User: How does a binder grip a helical surface where greasy side chains lie right beside charged ones? That is the problem at this site on the hydrogenase maturation factor HypA from Chloroflexota, and the binder is a nanobody.

Target: MTIARSIIDIAIAAAEKAGARRVTRVNVIAGELRGIIPLQLTYCFGLMAENTIASGAQLGLEIVPVSGKCRRCDETFVVKEYRYICPKCQSEDVQTVSGTELRVKDIEVE

Starting design: QVQLVESGGALVQPGGSLRLSCAASGFTFSTSILRWYRQAPGKEREWVAGIYPRSGSTSYEDSVKGRFTISRDDARNTVYLQMNSLKPEDTAVYYCAKLKDSYEFPMEFYWGQGTQVTVSS

Predicted structure:
Amino acid sequence: MTIARSIIDIAIAAAEKAGARRVTRVNVIAGELRGIIPLQLTYCFGLMAENTIASGAQLGLEIVPVSGKCRRCDETFVVKEYRYICPKCQSEDVQTVSGTELRVKDIEVE
Amino acid sequence: QVQLVESGGALVQPGGSLRLSCAASGFTFSTSILRWYRQAPGKEREWVAGIYPRSGSTSYEDSVKGRFTISRDDARNTVYLQMNSLKPEDTAVYYCAKLKDSYEFPMEFYWGQGTQVTVSS
């Protein structure tokens, strides 16, 4: 809901600055830790885009997996099932290095 | 430099009306998304209303729907907030906001200095 509004605002601001007449697609990168439900976000996006230059635009959603870096041994790994345990040394002292992203990657316009 | 200057805040009785103005400069107003926020004492700043360029599509926080109307005058580079049926709960500093061109979350805004609205019974 709030995320959908923010996506639309960013897309419209970019399109207006570029002098575009219409937004036809908005591509979003979202980290797995954001907990986004794709069908729900797409539905909210469609509703909030009505009566704007983004009306009818498609929403593309790319999910970035959670990865971590062990602070003890510097091993970088994909965090599976939210288990923050280094596979090399079994340390739980892990820094998240991906999976929290949220940004508009690009837009397609006319 | 982006500038947003709010005005029109006043002390008003419950049930009264006010119109807030936000004079803008330093950016292309006609293509910008404009919003009103408010911050009551001891509370976090909260979104009140927004207006999109071109279409003029508007949106409102649930507690103000039907009472507040956001509008824009592109010729005067000004956004307005018409506030009717004011309640003590509407007491706050009201801020005009313009979205920065960062394109990342969390969204960042240019803010005005705010105008005080007080609704006193």

Model: It has to cover the hydrophobic patches while leaving each charge a partner or access to water. Every structure and binding effect here comes from computation, not measurement. Numbering is sequential along each chain rather than by an antibody scheme.

User: Binder T31, in CDR1, rests against target E16. Would you classify the T31N variant as affinity-enhancing, affinity-reducing, or neutral?

Model: Neutral, by prediction. Asparagine meets the same glutamate, so one small polar side chain seems to serve as well as the other. T31 stays.

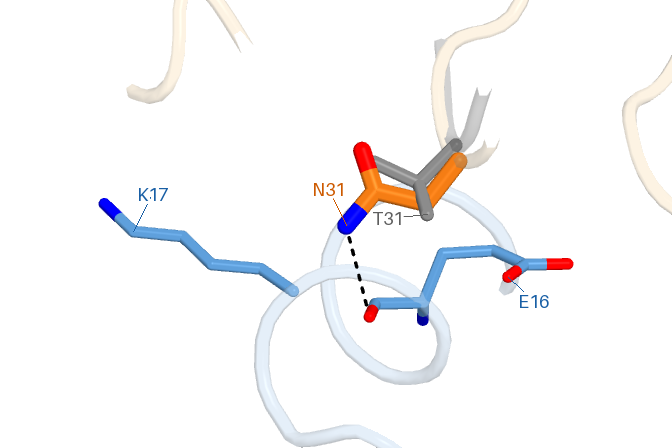
T31N near target E16 and K17, with the old side chain gray, the new one orange and target residues blue. Each close-up shows one of several predicted models, with close polar atoms joined by dashes; the discussion ignores those that don't recur across predictions.

User: In CDR3, binder Y103 lies against target I10 and A14. What's the likely effect of Y103V?

Model: Likely no real change in predicted binding. Valine keeps target I10, gives up A14, and both touches target V104 and forms a backbone hydrogen bond with it. The gains and losses may cancel, and tyrosine stays.

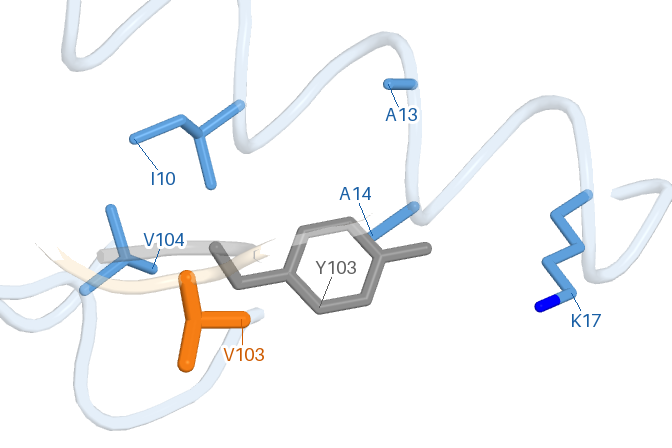
Y103V with target I10, A13, A14, K17 and V104.

User: Binder D101 forms a salt bridge with target K17. Does D101E cost us anything in binding?

Model: No cost; binding is predicted to hold. The longer glutamate keeps the salt bridge and also leans on the lysine, which apparently adds little. The substitution is not carried forward.

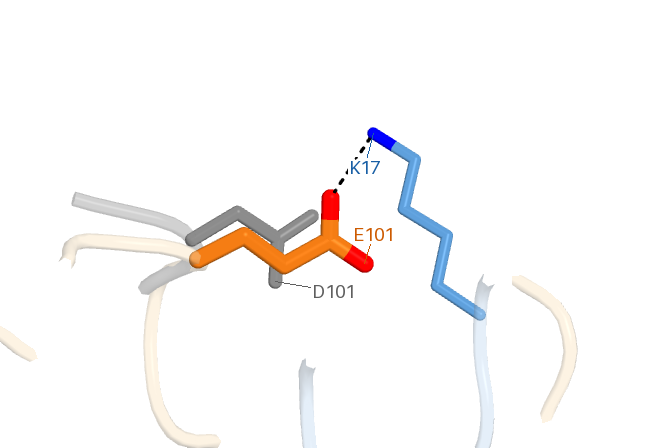
D101E with target K17.

User: Binder I33, in CDR1, sits against target D9 and I12. How would you classify I33Y?

Model: As affinity-reducing in the predictions. No reliable bound arrangement emerges, so its contacts are unknown. The aromatic ring may be too bulky this close to the helix.

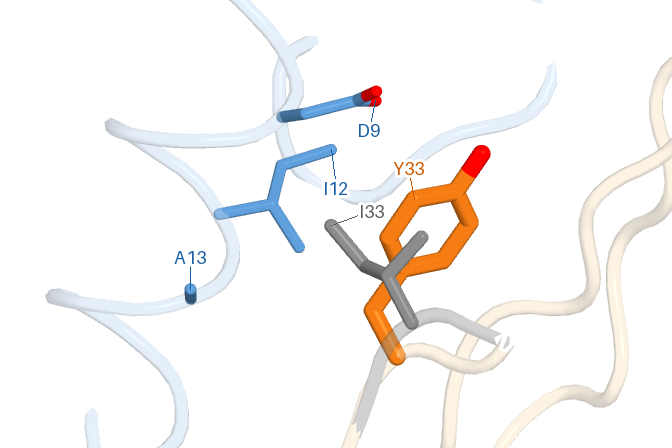
I33Y with target D9, I12 and A13.

User: Binder Y52, in CDR2, hydrogen-bonds to target D9 and contacts D9, I12 and T52. What's the likely effect of Y52H?

Model: A loss in binding is expected, and the variant cannot be placed on the target with confidence. Histidine is shorter and more polar, so it may fail to reach the aspartate while covering the isoleucine.

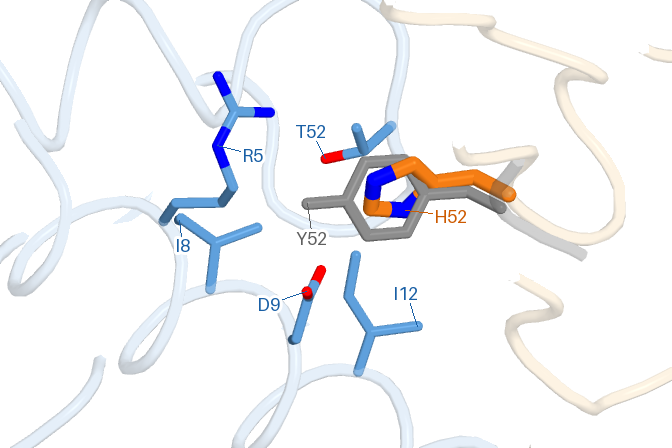
Y52H with target R5, I8, D9, I12 and T52.

User: Binder L99, in CDR3, touches target D9 and I10. Does L99I cost us anything?

Model: No, modelled binding holds. Isoleucine retains only target D9, while binder Y103 picks up target V104. A reshaped aliphatic side chain of equal size seems tolerated but offers no advantage, so L99 stays.

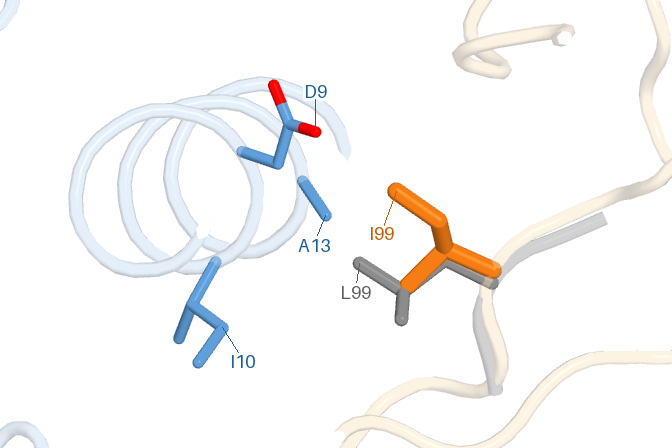
L99I with target D9, I10 and A13.

User: Binder F105, also in CDR3, spans target S6 and I10 on the helix and L102 and R103 on a strand. Which class does F105Q fall into?

Model: Predicted to be affinity-reducing. There is no dependable pose to inspect, but a polar amide is plausibly a poor cover for the target's isoleucine and leucine.

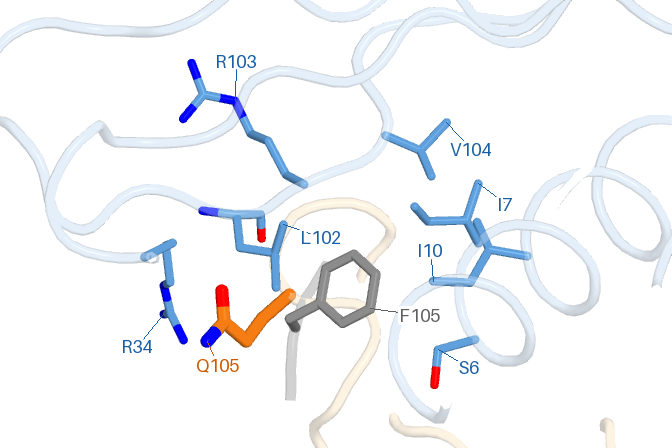
F105Q with target S6, I7, I10, R34, L102, R103 and V104.

User: Binder R35, in CDR1, makes a salt bridge with target D9. What should we expect from R35Q?

Model: Likely a loss in computed binding. Neutral glutamine cannot form the salt bridge, but the bound geometry is too uncertain to establish that as the cause. The starting sequence is still the best design so far.

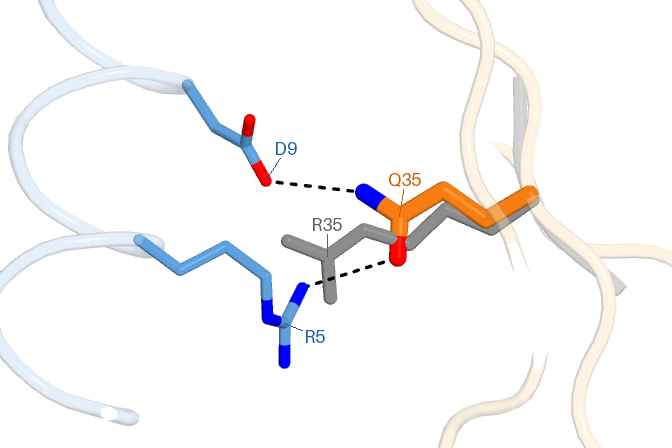
R35Q with target R5 and D9.

User: Back at binder F105, which lies between the target's helix and strand, does F105L cost us anything?

Model: No, it gains predicted binding and becomes the best design so far. Leucine keeps target S6, I10, L102 and R103 and adds a backbone-to-backbone hydrogen bond with L102. Binder Y103 now reaches target V104 and K105, although binder S59 loses its hydrogen bond to target R5. A smaller side chain that is still hydrophobic, unlike glutamine, may let the loop settle against the strand.

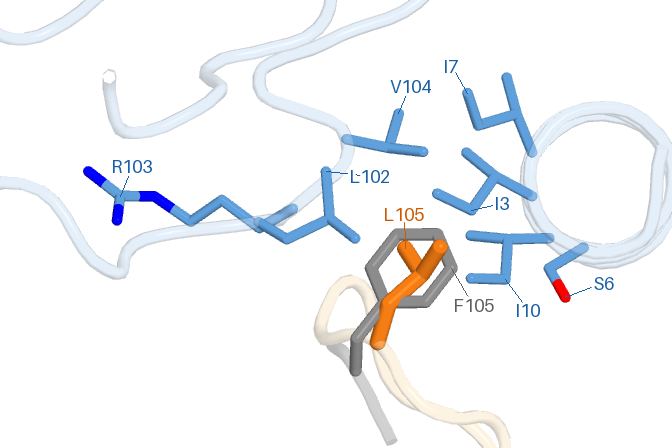
F105L with target I3, S6, I7, I10, L102, R103 and V104.

User: With F105L in place, binder L99 touches only target D9. How would you classify L99Y?

Model: Affinity-reducing, as modelled. Tyrosine shifts to target I10 and A13, while binder Y103 loses target V104 and K105, and binder L105 loses target R103. The large ring may lever CDR3 away from the strand, so L99 stays.

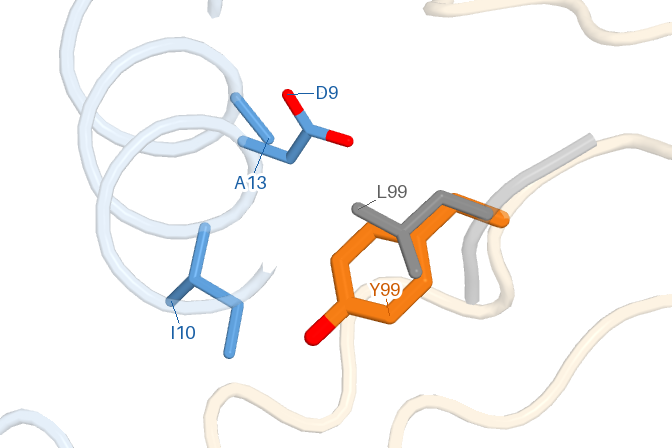
L99Y with target D9, I10 and A13.

User: Binder E104 lies along target R103. What's the likely effect of E104Y?

Model: No real change is predicted. Tyrosine lies along the same arginine, though binder Y103 loses target K105 and binder L105 loses target R103. A negative charge appears unnecessary here, but with nothing gained, E104 stays.

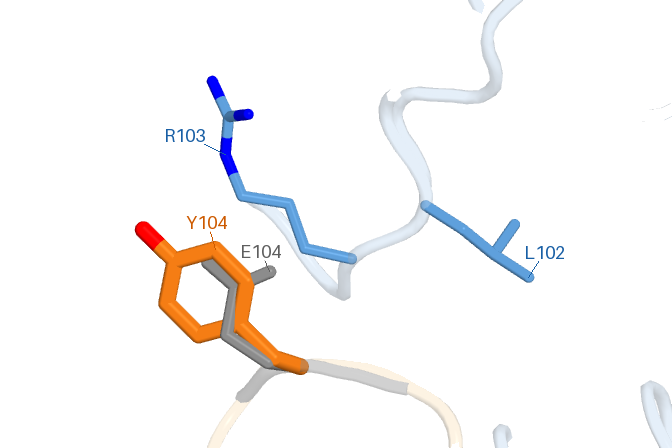
E104Y with target L102 and R103.

User: Binder I33 still contacts target D9 and I12. Is there a cost to I33L?

Model: No cost; binding is expected to hold. Leucine keeps target D9 but drops I12. Together with the tyrosine variant, this suggests that size matters more here than branching. I33 is retained.

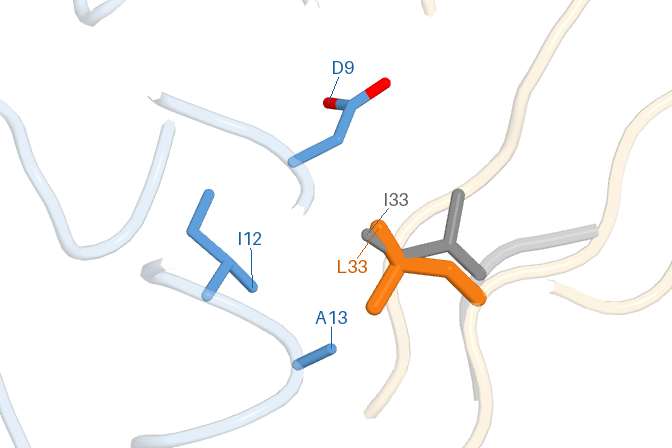
I33L with target D9, I12 and A13.

User: Binder D101 remains paired with target K17. Is D101F affinity-enhancing, affinity-reducing, or neutral?

Model: Affinity-enhancing in the predictions, so it joins F105L in the best design so far. The salt bridge goes, and the ring covers target I10, A13, A14 and K17. Alanines leave a low, nonpolar stretch of helix that suits a flat ring. Burying it probably outweighs both the lost charge pair and two other lost contacts, binder L99 with target D9 and binder Y103 with target K105.

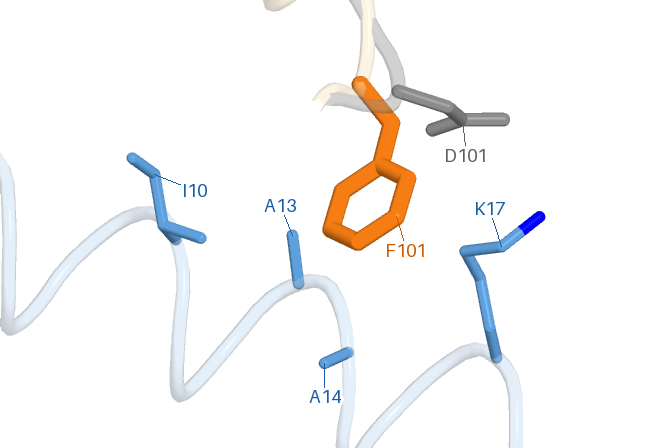
D101F with target I10, A13, A14 and K17.

User: Binder S57, in CDR2, touches N51 in a target loop. What's the likely effect of S57T?

Model: Likely no real change in modelled binding. Threonine hydrogen-bonds to the backbone of target N51 and touches both N51 and T52. Extra contacts need not bring an advantage, and serine stays.

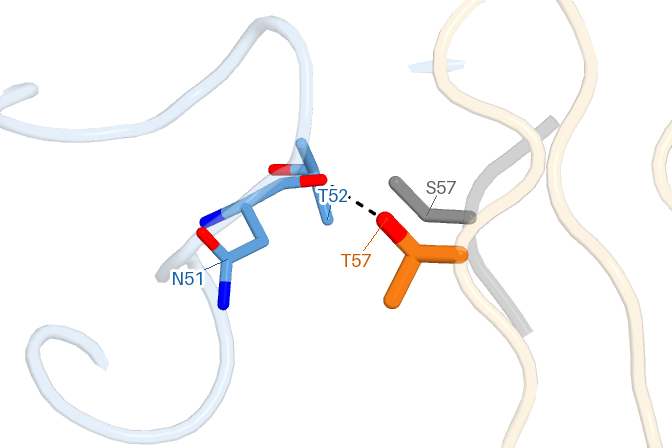
S57T with target N51 and T52.

User: Binder P53 rests on target E16. Does P53H cost us anything?

Model: Yes, a great deal of predicted binding is lost. Histidine still touches target E16, and binder I33 even gains target A13, so the contacts do not explain the drop. Proline's rigid backbone may help hold CDR2 in shape, and it stays.

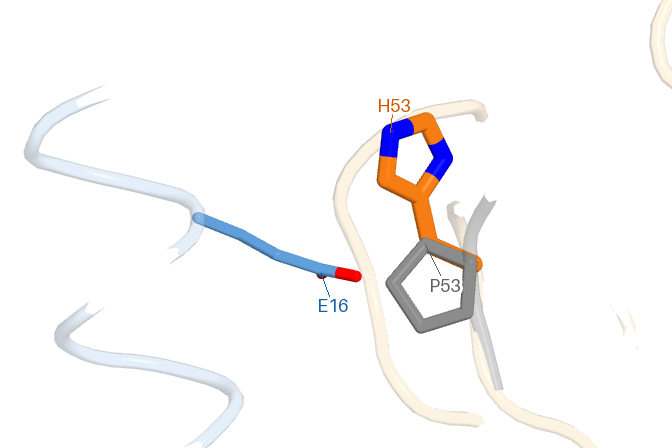
P53H with target E16.

User: Binder R35 still has its salt bridge to target D9. How would you classify R35D?

Model: Computed to be affinity-enhancing, and it is carried into the best design so far. Aspartate puts a negative charge near target D9, which would ordinarily repel, while binder W47 gains contact with target M1. The contacts offer no convincing explanation. Simply removing arginine is not an established answer either, since glutamine fares worse, albeit in the starting design with its different CDR3.

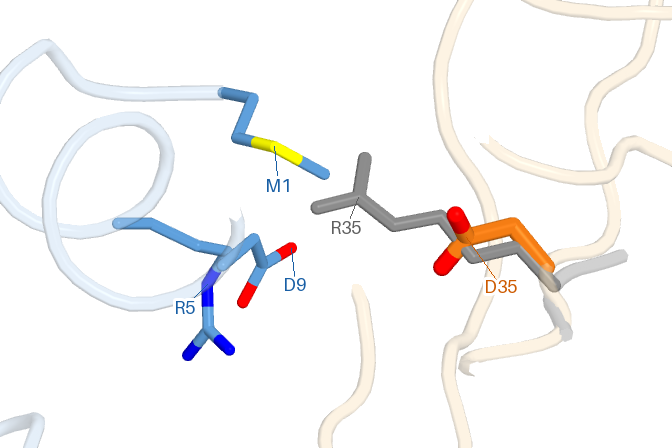
R35D with target M1, R5 and D9.

User: Binder F101 covers target I10, A13, A14 and K17. What's the likely effect of F101M?

Model: Likely a large loss in predicted binding. Methionine holds only target A13. Binder Y103 picks up target I10, but binder W47 loses target M1. Hydrophobicity alone seems insufficient, probably because a narrow, flexible chain cannot cover what the ring does.

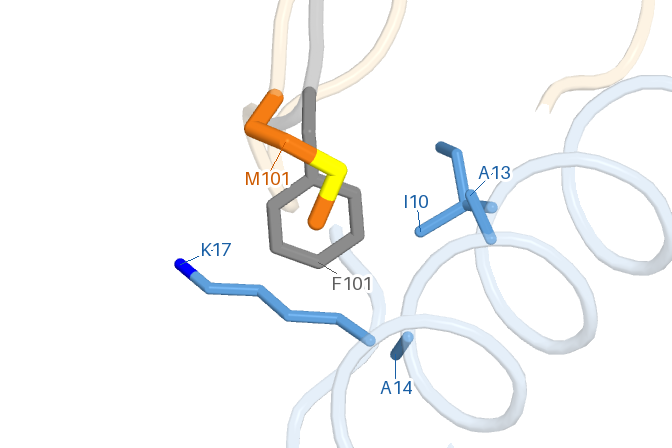
F101M with target I10, A13, A14 and K17.

User: Which design is best overall?

Model: The one carrying R35D+D101F+F105L. It is predicted to bind far better than the starting design, and its interface is modelled with confidence.

Final design: QVQLVESGGALVQPGGSLRLSCAASGFTFSTSILDWYRQAPGKEREWVAGIYPRSGSTSYEDSVKGRFTISRDDARNTVYLQMNSLKPEDTAVYYCAKLKFSYELPMEFYWGQGTQVTVSS

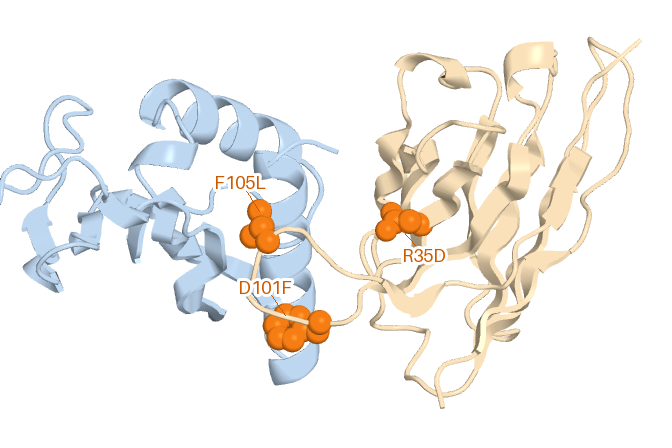
The final complex, with the target pale blue, the binder pale orange and the side chains of R35D+D101F+F105L as orange spheres.

User: So what does this target want from a binder?

Model: The predictions favor hydrophobic side chains of the right shape in CDR3. Binder position 101 does best with an aromatic ring over target I10, A13, A14 and K17, and position 105 with a leucine between helix and strand. In the final design, binder Y103 and L105 make backbone hydrogen bonds to target V104 and L102 respectively, and binder M107, which no variant tests, covers target M1, S6, D9 and I10.

Elsewhere on the binder, they favor medium aliphatic side chains at 33 and 99, proline at 53, and tyrosine at 52, which hydrogen-bonds to target R5 and D9. Binder R54, also untested, forms a salt bridge with target E16. Aspartate is favored at binder position 35 in this setting, though that is no general argument for pairing like charges. Binder positions 31, 57, 103 and 104 each tolerate the one alternative tried.

The predictions argue against tyrosine at 33 or 99, histidine at 52, and glutamine at 35 or 105, and most strongly against histidine at 53 or methionine in place of the ring at 101.